# Fitting a nanobody to an ASCH domain

The surface this nanobody covers is mostly helical, with neighboring loops adding to a mix of aromatic, aliphatic and charged side chains. It belongs to the target, an ASCH domain-containing protein. All structures here are modeled, so every effect on binding is a prediction rather than a measurement.

Target: MVFLFKDFHMAPILRGEKTQTRRLHKHPRRVGSIHQCRTTLFGQPFARIRIKRVWQERLCDISVEDALAEGGYTPEEYIRGMLEMHEKRGLQRTDLVWCYEFEVV

Starting nanobody: QVQLVESGGGLVQAGGSLRLSCAASRSILSFRTIGWYRQAPGKQRELVADISSGGRTVYADSVKGRFTIARDNAKNTAYLQMNSLKPEDTAVYYCNAQLRGSFNDGLWGQGTQVTVSS

Backbone model:
């Protein structure tokens, strides 16, 4: 599978500033696995990433350091953005999300 | 209301140079990022170059060594210097900026055509 990102996350990933992502999928990706990064499902990848760490936490428990690693956000900016982006899925602040730390390869 | 105004596109022969400008209606320090994307007919839009508020840059592999992104904070303007242009650089070039304080407040310019003839 691939990781889909919004256009505005492409440059932070390529700059090495965004090194984390949080996902709502049911089956986590494994540490060490390599994935394509795309902005559309059938488009060309803009990067490839290796997963370095995987964990779960509630969305609302994101730390200051981790929110910076998500793309230079404060925790509240990141939480709000996630709730807005996933509004149709009914995401709540207290829902568990899969968290990935990654590096561009 | 924040606006981005692009200029500097045009027709140029291969090997030539152009400088694109993206003037913002407010301080570019209020942006998380500002940068340039391009889209050729029948292709997906791709990142060309980006500069963060902290001054860190990124370039697409296809333009490294030929293009330079810079900003002038006093003029609220980002620049893309494009040297050694090739026909494959032909595209509409778009300025993009992301505001601080919002996950989804990206702004796009209307685009400027760059055409490189062989």
């Amino acid at each position: 599978m691939v990781f889909l990102f919004k256009d505005f996350h492409m440059a932070p990933i390529l700059r090495g500033e965004k090194t984390q992502t949080r996902r709502l999928h049911k089956h986590p990706r494994r540490v060490g696995s390599i994935h394509q990064c795309r902005t559309t499902l059938f488009g060309q990848p803009f990067a490839r990433i290796r997963i370095k760490r995987v964990w779960q936490e509630r969305l609302c428990d994101i730390s200051v350091e981790d929110a910076l690693a998500e793309g230079g956000y404060t925790p509240e900016e990141y939480i709000r953005g996630m709730l807005e982006m996933h509004e149709k899925r009914g995401l709540q602040r207290t829902d568990l999300v899969w968290c990935y730390e990654f590096e561009v390869v | 209301q924040v606006q981005l105004v692009e200029s500097g596109g045009g027709l140029v022969q291969a090997g030539g140079s152009l400088r694109l400008s993206c003037a913002a209606s407010r301080s570019i320090l209020s942006f998380r990022t500002i940068g340039w994307y391009r889209q050729a007919p029948g292709k997906q839009r791709e990142l060309v170059a980006d500069i963060s508020s902290g001054g860190r840059t990124v370039y697409a592999d296809s333009v490294k060594g030929r293009f330079t992104i810079a900003r002038d904070n006093a003029k609220n303007t980002a620049y893309l210097q494009m040297n050694s242009l090739k026909p494959e650089d032909t595209a509409v070039y778009y300025c993009n900026a992301q505001l601080r304080g919002s996950f989804n407040d990206g702004l796009w310019g209307q685009g400027t055509q760059v055409t490189v003839s062989s």

Numbering runs sequentially along each chain, without an antibody scheme. Each trial edits the incumbent, the best design so far, whose binding loops are CDR1, CDR2 and CDR3.

## Trial 1: D50Y/F103W

Problem: Suppose someone swaps in D50Y/F103W. Is that an upgrade for binding?

Solution: No, a large predicted downgrade. In the incumbent, D50 in CDR2 forms a salt bridge with target R15, while F103 in CDR3 nestles among target F8, H9, Y73, Y78, G81 and M85. The variant cannot be placed reliably. Lost charge or added bulk could be responsible.

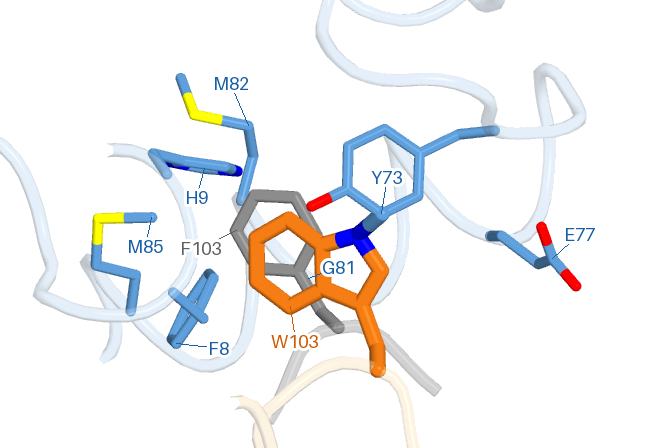
F103W near target F8, Y73 and M85, with the old side chain gray, the new one orange and target residues blue. In every panel, a dashed line is a polar contact in that particular model; the text follows the consensus of the predictions, so the two can differ.

## Trial 2: N104Y

Problem: Does N104Y make this nanobody a better binder?

Solution: No, predicted binding is about the same. Either CDR3 side chain only grazes target F8 and E84. Hydrogen bonds appear elsewhere, to target T40 and R80, without evident benefit.

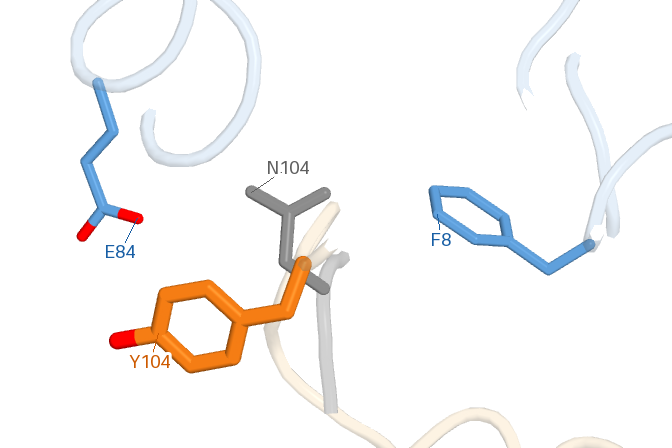
N104Y beside target F8 and E84.

## Trial 3: R32L/S52Y

Problem: Is R32L/S52Y better, worse or the same as the incumbent?

Solution: Worse, by prediction. R32 in CDR1 pairs with target E77, lies against target Y73 and hydrogen-bonds to the target's G72 backbone. S52 in CDR2 rests on target R15. Leucine cannot supply arginine's polar contacts, but without a dependable model of the complex, neither edit can be singled out.

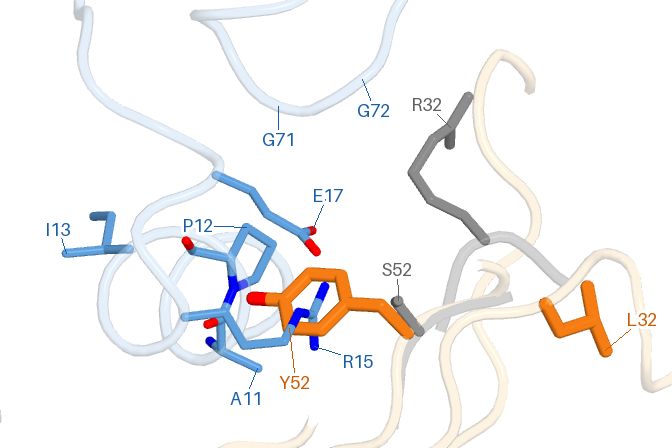
R32L/S52Y overlaid on the earlier design's pose, near target R15, E17 and G72.

## Trial 4: R32M/D50E

Problem: Could R32M/D50E give the binder a tighter hold?

Solution: No, a far looser hold is predicted. Both positions form salt bridges in the incumbent, to target E77 and R15 respectively. Methionine drops a charge, while glutamate keeps one on a longer arm. Either may spoil the fit, though the variant's placement is uncertain.

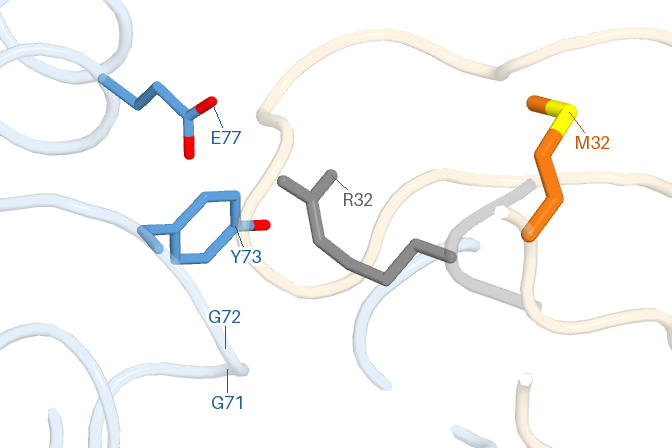
R32M overlaid on the earlier design's pose, near target G72, Y73 and E77.

## Trial 5: V58L

Problem: Does the V58L variant hold the target more tightly?

Solution: Seemingly yes, with a large predicted gain. This CDR2 residue keeps its contacts with target L14 and R15 and now reaches target A11, so the longer hydrophobic side chain probably fills the space better. Elsewhere, binder N104 gains a hydrogen bond to the target's G81 backbone, and binder W108 settles against target D7. V58L carries forward.

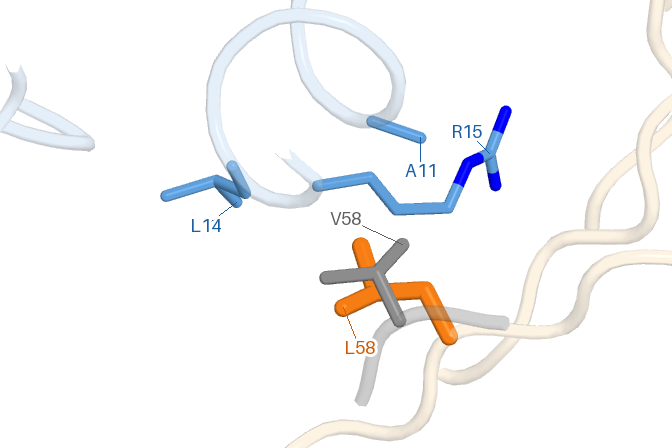
V58L beside target A11, L14 and R15.

## Trial 6: Q98Y/G101S

Problem: Suppose Q98Y/G101S goes into CDR3. Is that an upgrade?

Solution: No, a steep downgrade in predicted binding. Tyrosine still leans on target F8 but loses glutamine's hydrogen bond to target Y73. Position 101 loses its backbone hydrogen bonds to target E77 and R80, and binder framework residues Y37 and Q44 shed contacts too. These losses plausibly add up.

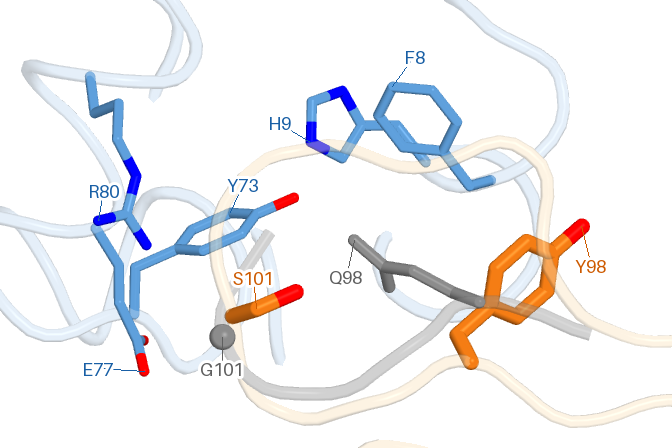
Q98Y/G101S near target F8, Y73, E77 and R80.

## Trial 7: S52W/N96I

Problem: Does S52W/N96I make a better binder?

Solution: No, a worse one is predicted. Serine only brushes target R15, whereas tryptophan covers target P12, R15 and G71. Position 96 in CDR3 gives up faint contact with target D7 and F8. Binder L47 and R56 lose their packing against target M10 and E17 respectively, which may outweigh the gains.

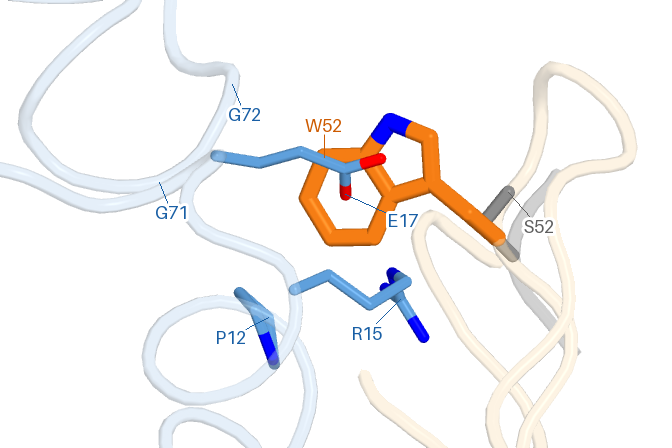
S52W near target P12, R15 and G71.

## Trial 8: T33N/F103I

Problem: Does T33N/F103I bind better, worse or the same as the incumbent?

Solution: Better, by prediction. In CDR1, threonine only skims target F8, P12 and R15, while asparagine hydrogen-bonds to the F8 backbone. The smaller I103 retains target Y73, Y78 and G81 but releases H9 and M85. The new bond is an appealing explanation, though the edits' contributions cannot be separated. Both carry forward.

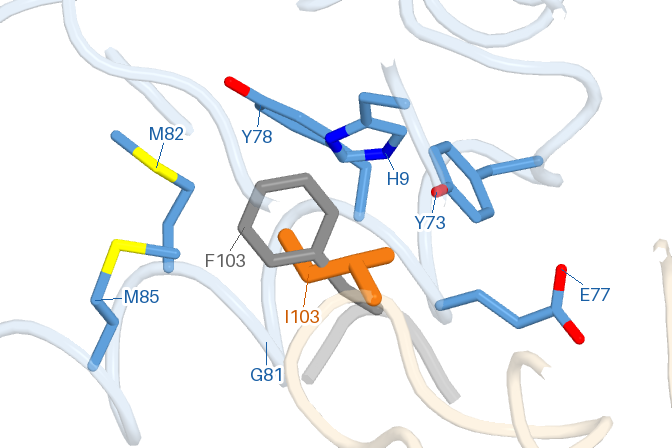
F103I among target Y73, Y78, G81 and M85.

## Trial 9: T57Q

Problem: Could T57Q tighten the binder's hold?

Solution: No, the modeled hold stays similar. Either CDR2 side chain hardly reaches target R15, suggesting a peripheral position. Binder L47 loses contact with target A11 at no apparent cost.

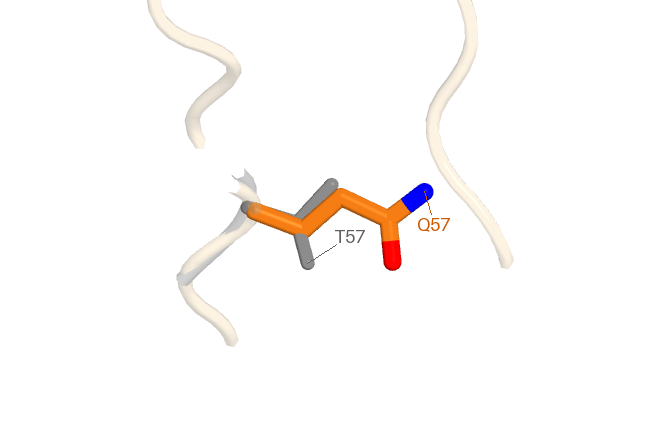
T57Q, with no target residue near enough to draw.

## Trial 10: D50S

Problem: Does the D50S variant grip more tightly?

Solution: Seemingly not; its predicted grip loosens. Short, neutral serine loses the salt bridge to target R15 and most contact with target A11. Binder N33 also loses its bond to the target backbone. This single edit suggests that an acid opposite target R15 matters.

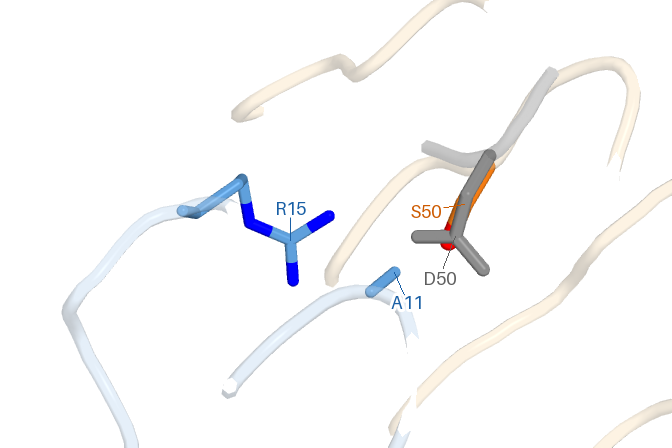
D50S beside target A11 and R15.

## Trial 11: D105V

Problem: Suppose someone swaps in D105V. Would binding get an upgrade?

Solution: No, the prediction is more of a wash. Acidic or hydrophobic, this CDR3 residue only brushes target F8, probably too lightly for its chemistry to count.

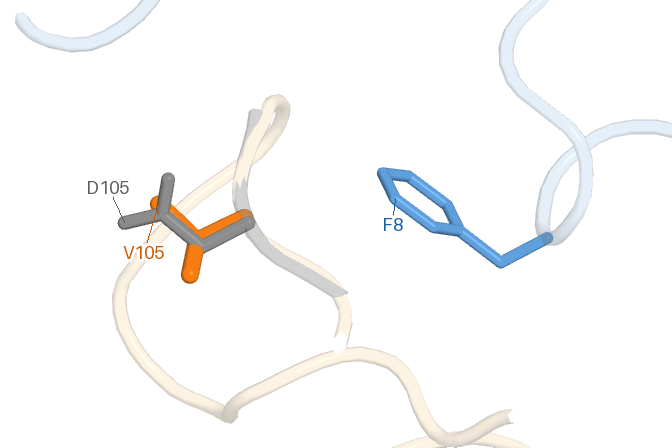
D105V near target F8.

## Trial 12: S52V/N104T

Problem: Does S52V/N104T make a better binder?

Solution: No, a far worse one is predicted. Position 52 remains at the fringe of target R15. T104 keeps contact with target M85 but loses asparagine's packing and hydrogen bond at target G81, perhaps for lack of reach. The bond from binder N33 to target F8 also disappears.

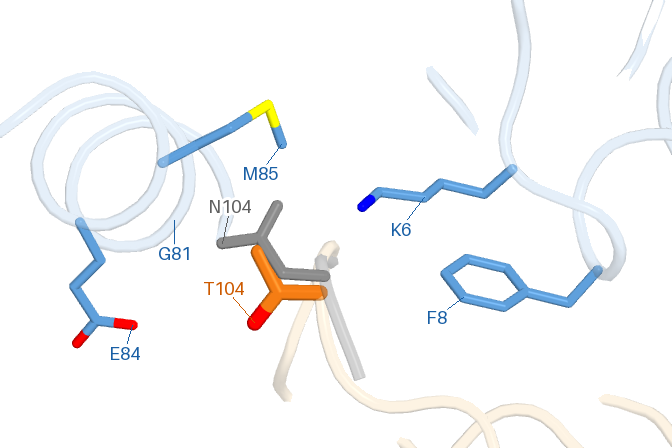
N104T near target G81, E84 and M85.

## Trial 13: Q98H/G101L

Problem: Is Q98H/G101L better, worse or the same for binding?

Solution: Better, by prediction. Histidine stays against target F8 and trades a hydrogen bond to target Y73 for packing, so its compact ring may suit these aromatics. Position 101 goes from grazing target E77 and R80 to no consistent contact, though leucine could influence loop shape. Binder N33 gains target P12, while binder I103 loses target Y78. Both edits carry forward.

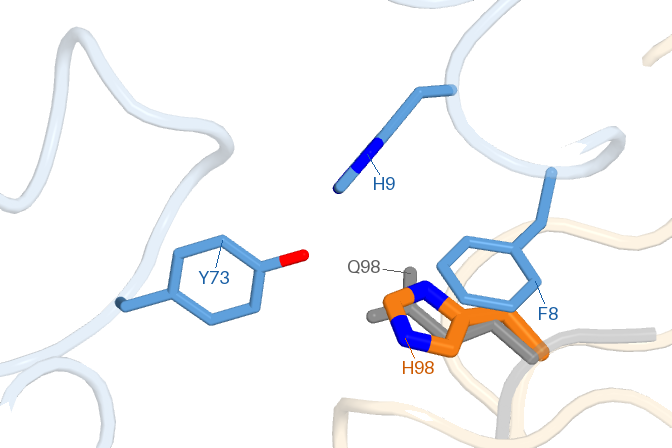
Q98H beside target F8, H9 and Y73.

## Trial 14: H98G/N104K

Problem: Could H98G/N104K give a tighter hold?

Solution: No, the computed hold is much looser. Glycine removes the ring lying against target F8 and Y73. Lysine touches target E84 and M85 but forfeits the bond to target G81, and binder R45 loses its salt bridge to target D7. New contacts from binder L101 and I103 apparently cannot compensate.

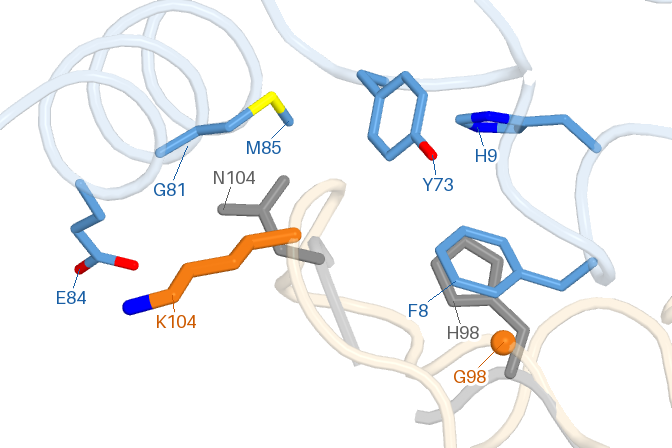
H98G/N104K near target F8, Y73, G81 and E84.

## Trial 15: N33S/L58V

Problem: Does the N33S/L58V variant hold on more tightly?

Solution: Seemingly not; its predicted grip loosens sharply. Both side chains shrink, and both appear to fall short. Serine loses target F8 and P12, while valine loses target L14. The salt bridge from binder R45 to target D7 goes too.

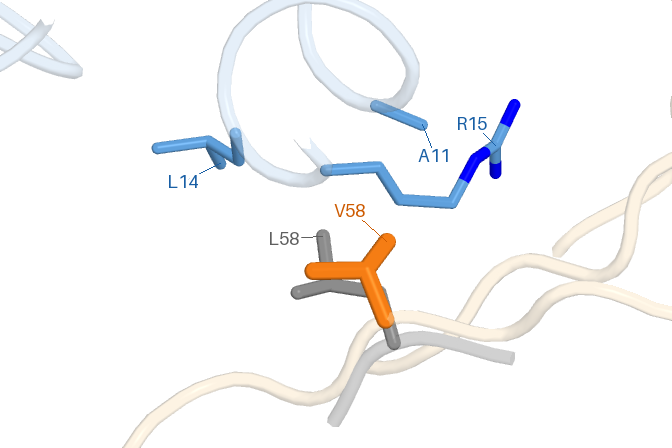
L58V beside target A11, L14 and R15.

## Trial 16: H98F

Problem: Suppose the edit is H98F. Is that an upgrade?

Solution: No, a large predicted downgrade. Both rings lie against target F8 and Y73, so local contacts do not explain it. The larger, nonpolar ring may shift the interface: binder N33 loses its hold on target F8 and P12, and binder R45 its salt bridge, although binder S102 gains a hydrogen bond to target E84.

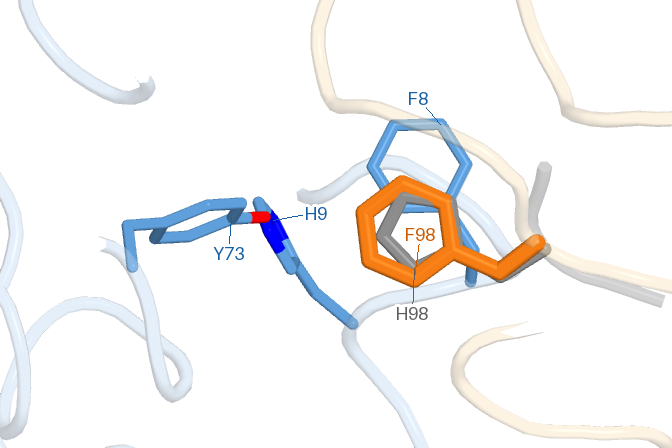
H98F beside target F8, H9 and Y73.

## Trial 17: I103L

Problem: Does I103L make a better binder?

Solution: No, a worse one is expected. Leucine keeps target Y73 and G81, leaves E77 and adds Y78, M82 and M85. Meanwhile, binder N104 stops packing against target G81, and binder R45 loses its salt bridge. The different branching may improve local packing at the wider interface's expense.

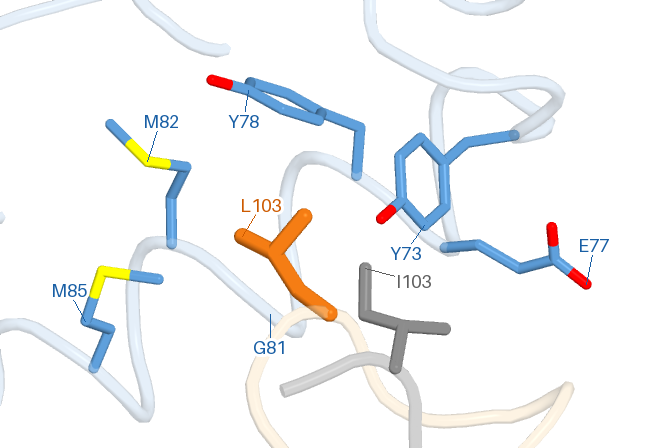
I103L among target Y73, Y78, G81, M82 and M85.

## Trial 18: N33I

Problem: Is N33I better, worse or the same as the incumbent?

Solution: Far worse, by prediction. Asparagine rests on target P12 and hydrogen-bonds to the target's F8 backbone, a bond that isoleucine's side chain cannot make. That is a likely cause, though no reliable placement emerges to confirm it.

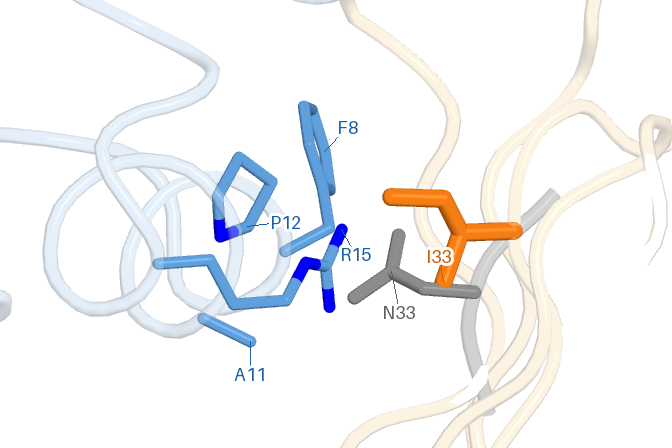
N33I near target F8, A11, P12 and R15.

## What this target wants

The best design comes from trial 13 and carries T33N/V58L/Q98H/G101L/F103I. It has a confidently modeled interface and is predicted to bind far better than the start.

Final nanobody: QVQLVESGGGLVQAGGSLRLSCAASRSILSFRNIGWYRQAPGKQRELVADISSGGRTLYADSVKGRFTIARDNAKNTAYLQMNSLKPEDTAVYYCNAHLRLSINDGLWGQGTQVTVSS

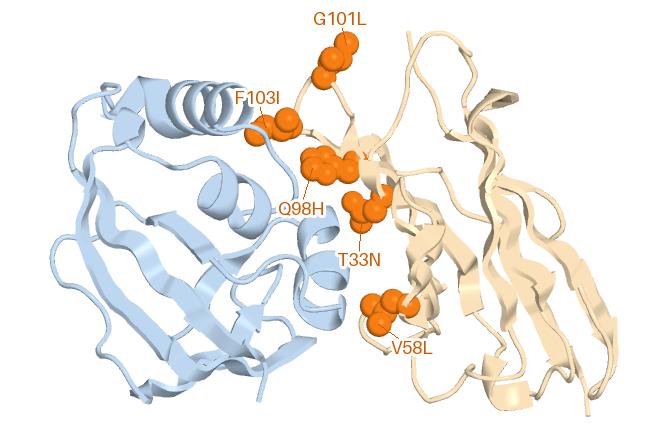
The final complex, with the target pale blue, the binder pale orange and side chains that differ from the start as orange spheres.

Along the target's stretch from D7 to R15, the predictions favor a binder with leucine at 58 for hydrophobic reach, asparagine at 33 for a bond to the backbone, and aspartate at 50 for charge pairing. Binder Y37, Q44, R45, L47, R56 and W108 add support in the model, though none is edited.

Around target F8, Y73 and G81, they favor histidine at binder position 98 over phenylalanine, and isoleucine at 103 over leucine. Binder R32, paired with target E77, and binder N104, bonded to target G81, also look worth keeping. That evidence comes from paired edits, however, and tyrosine at 104 is tolerated before the bond forms. Peripheral binder positions 57 and 105 accept the edits tried.

The predictions disfavor removing salt bridges or hydrogen bonds to the target's backbone, and buying extra local packing at the cost of contacts elsewhere.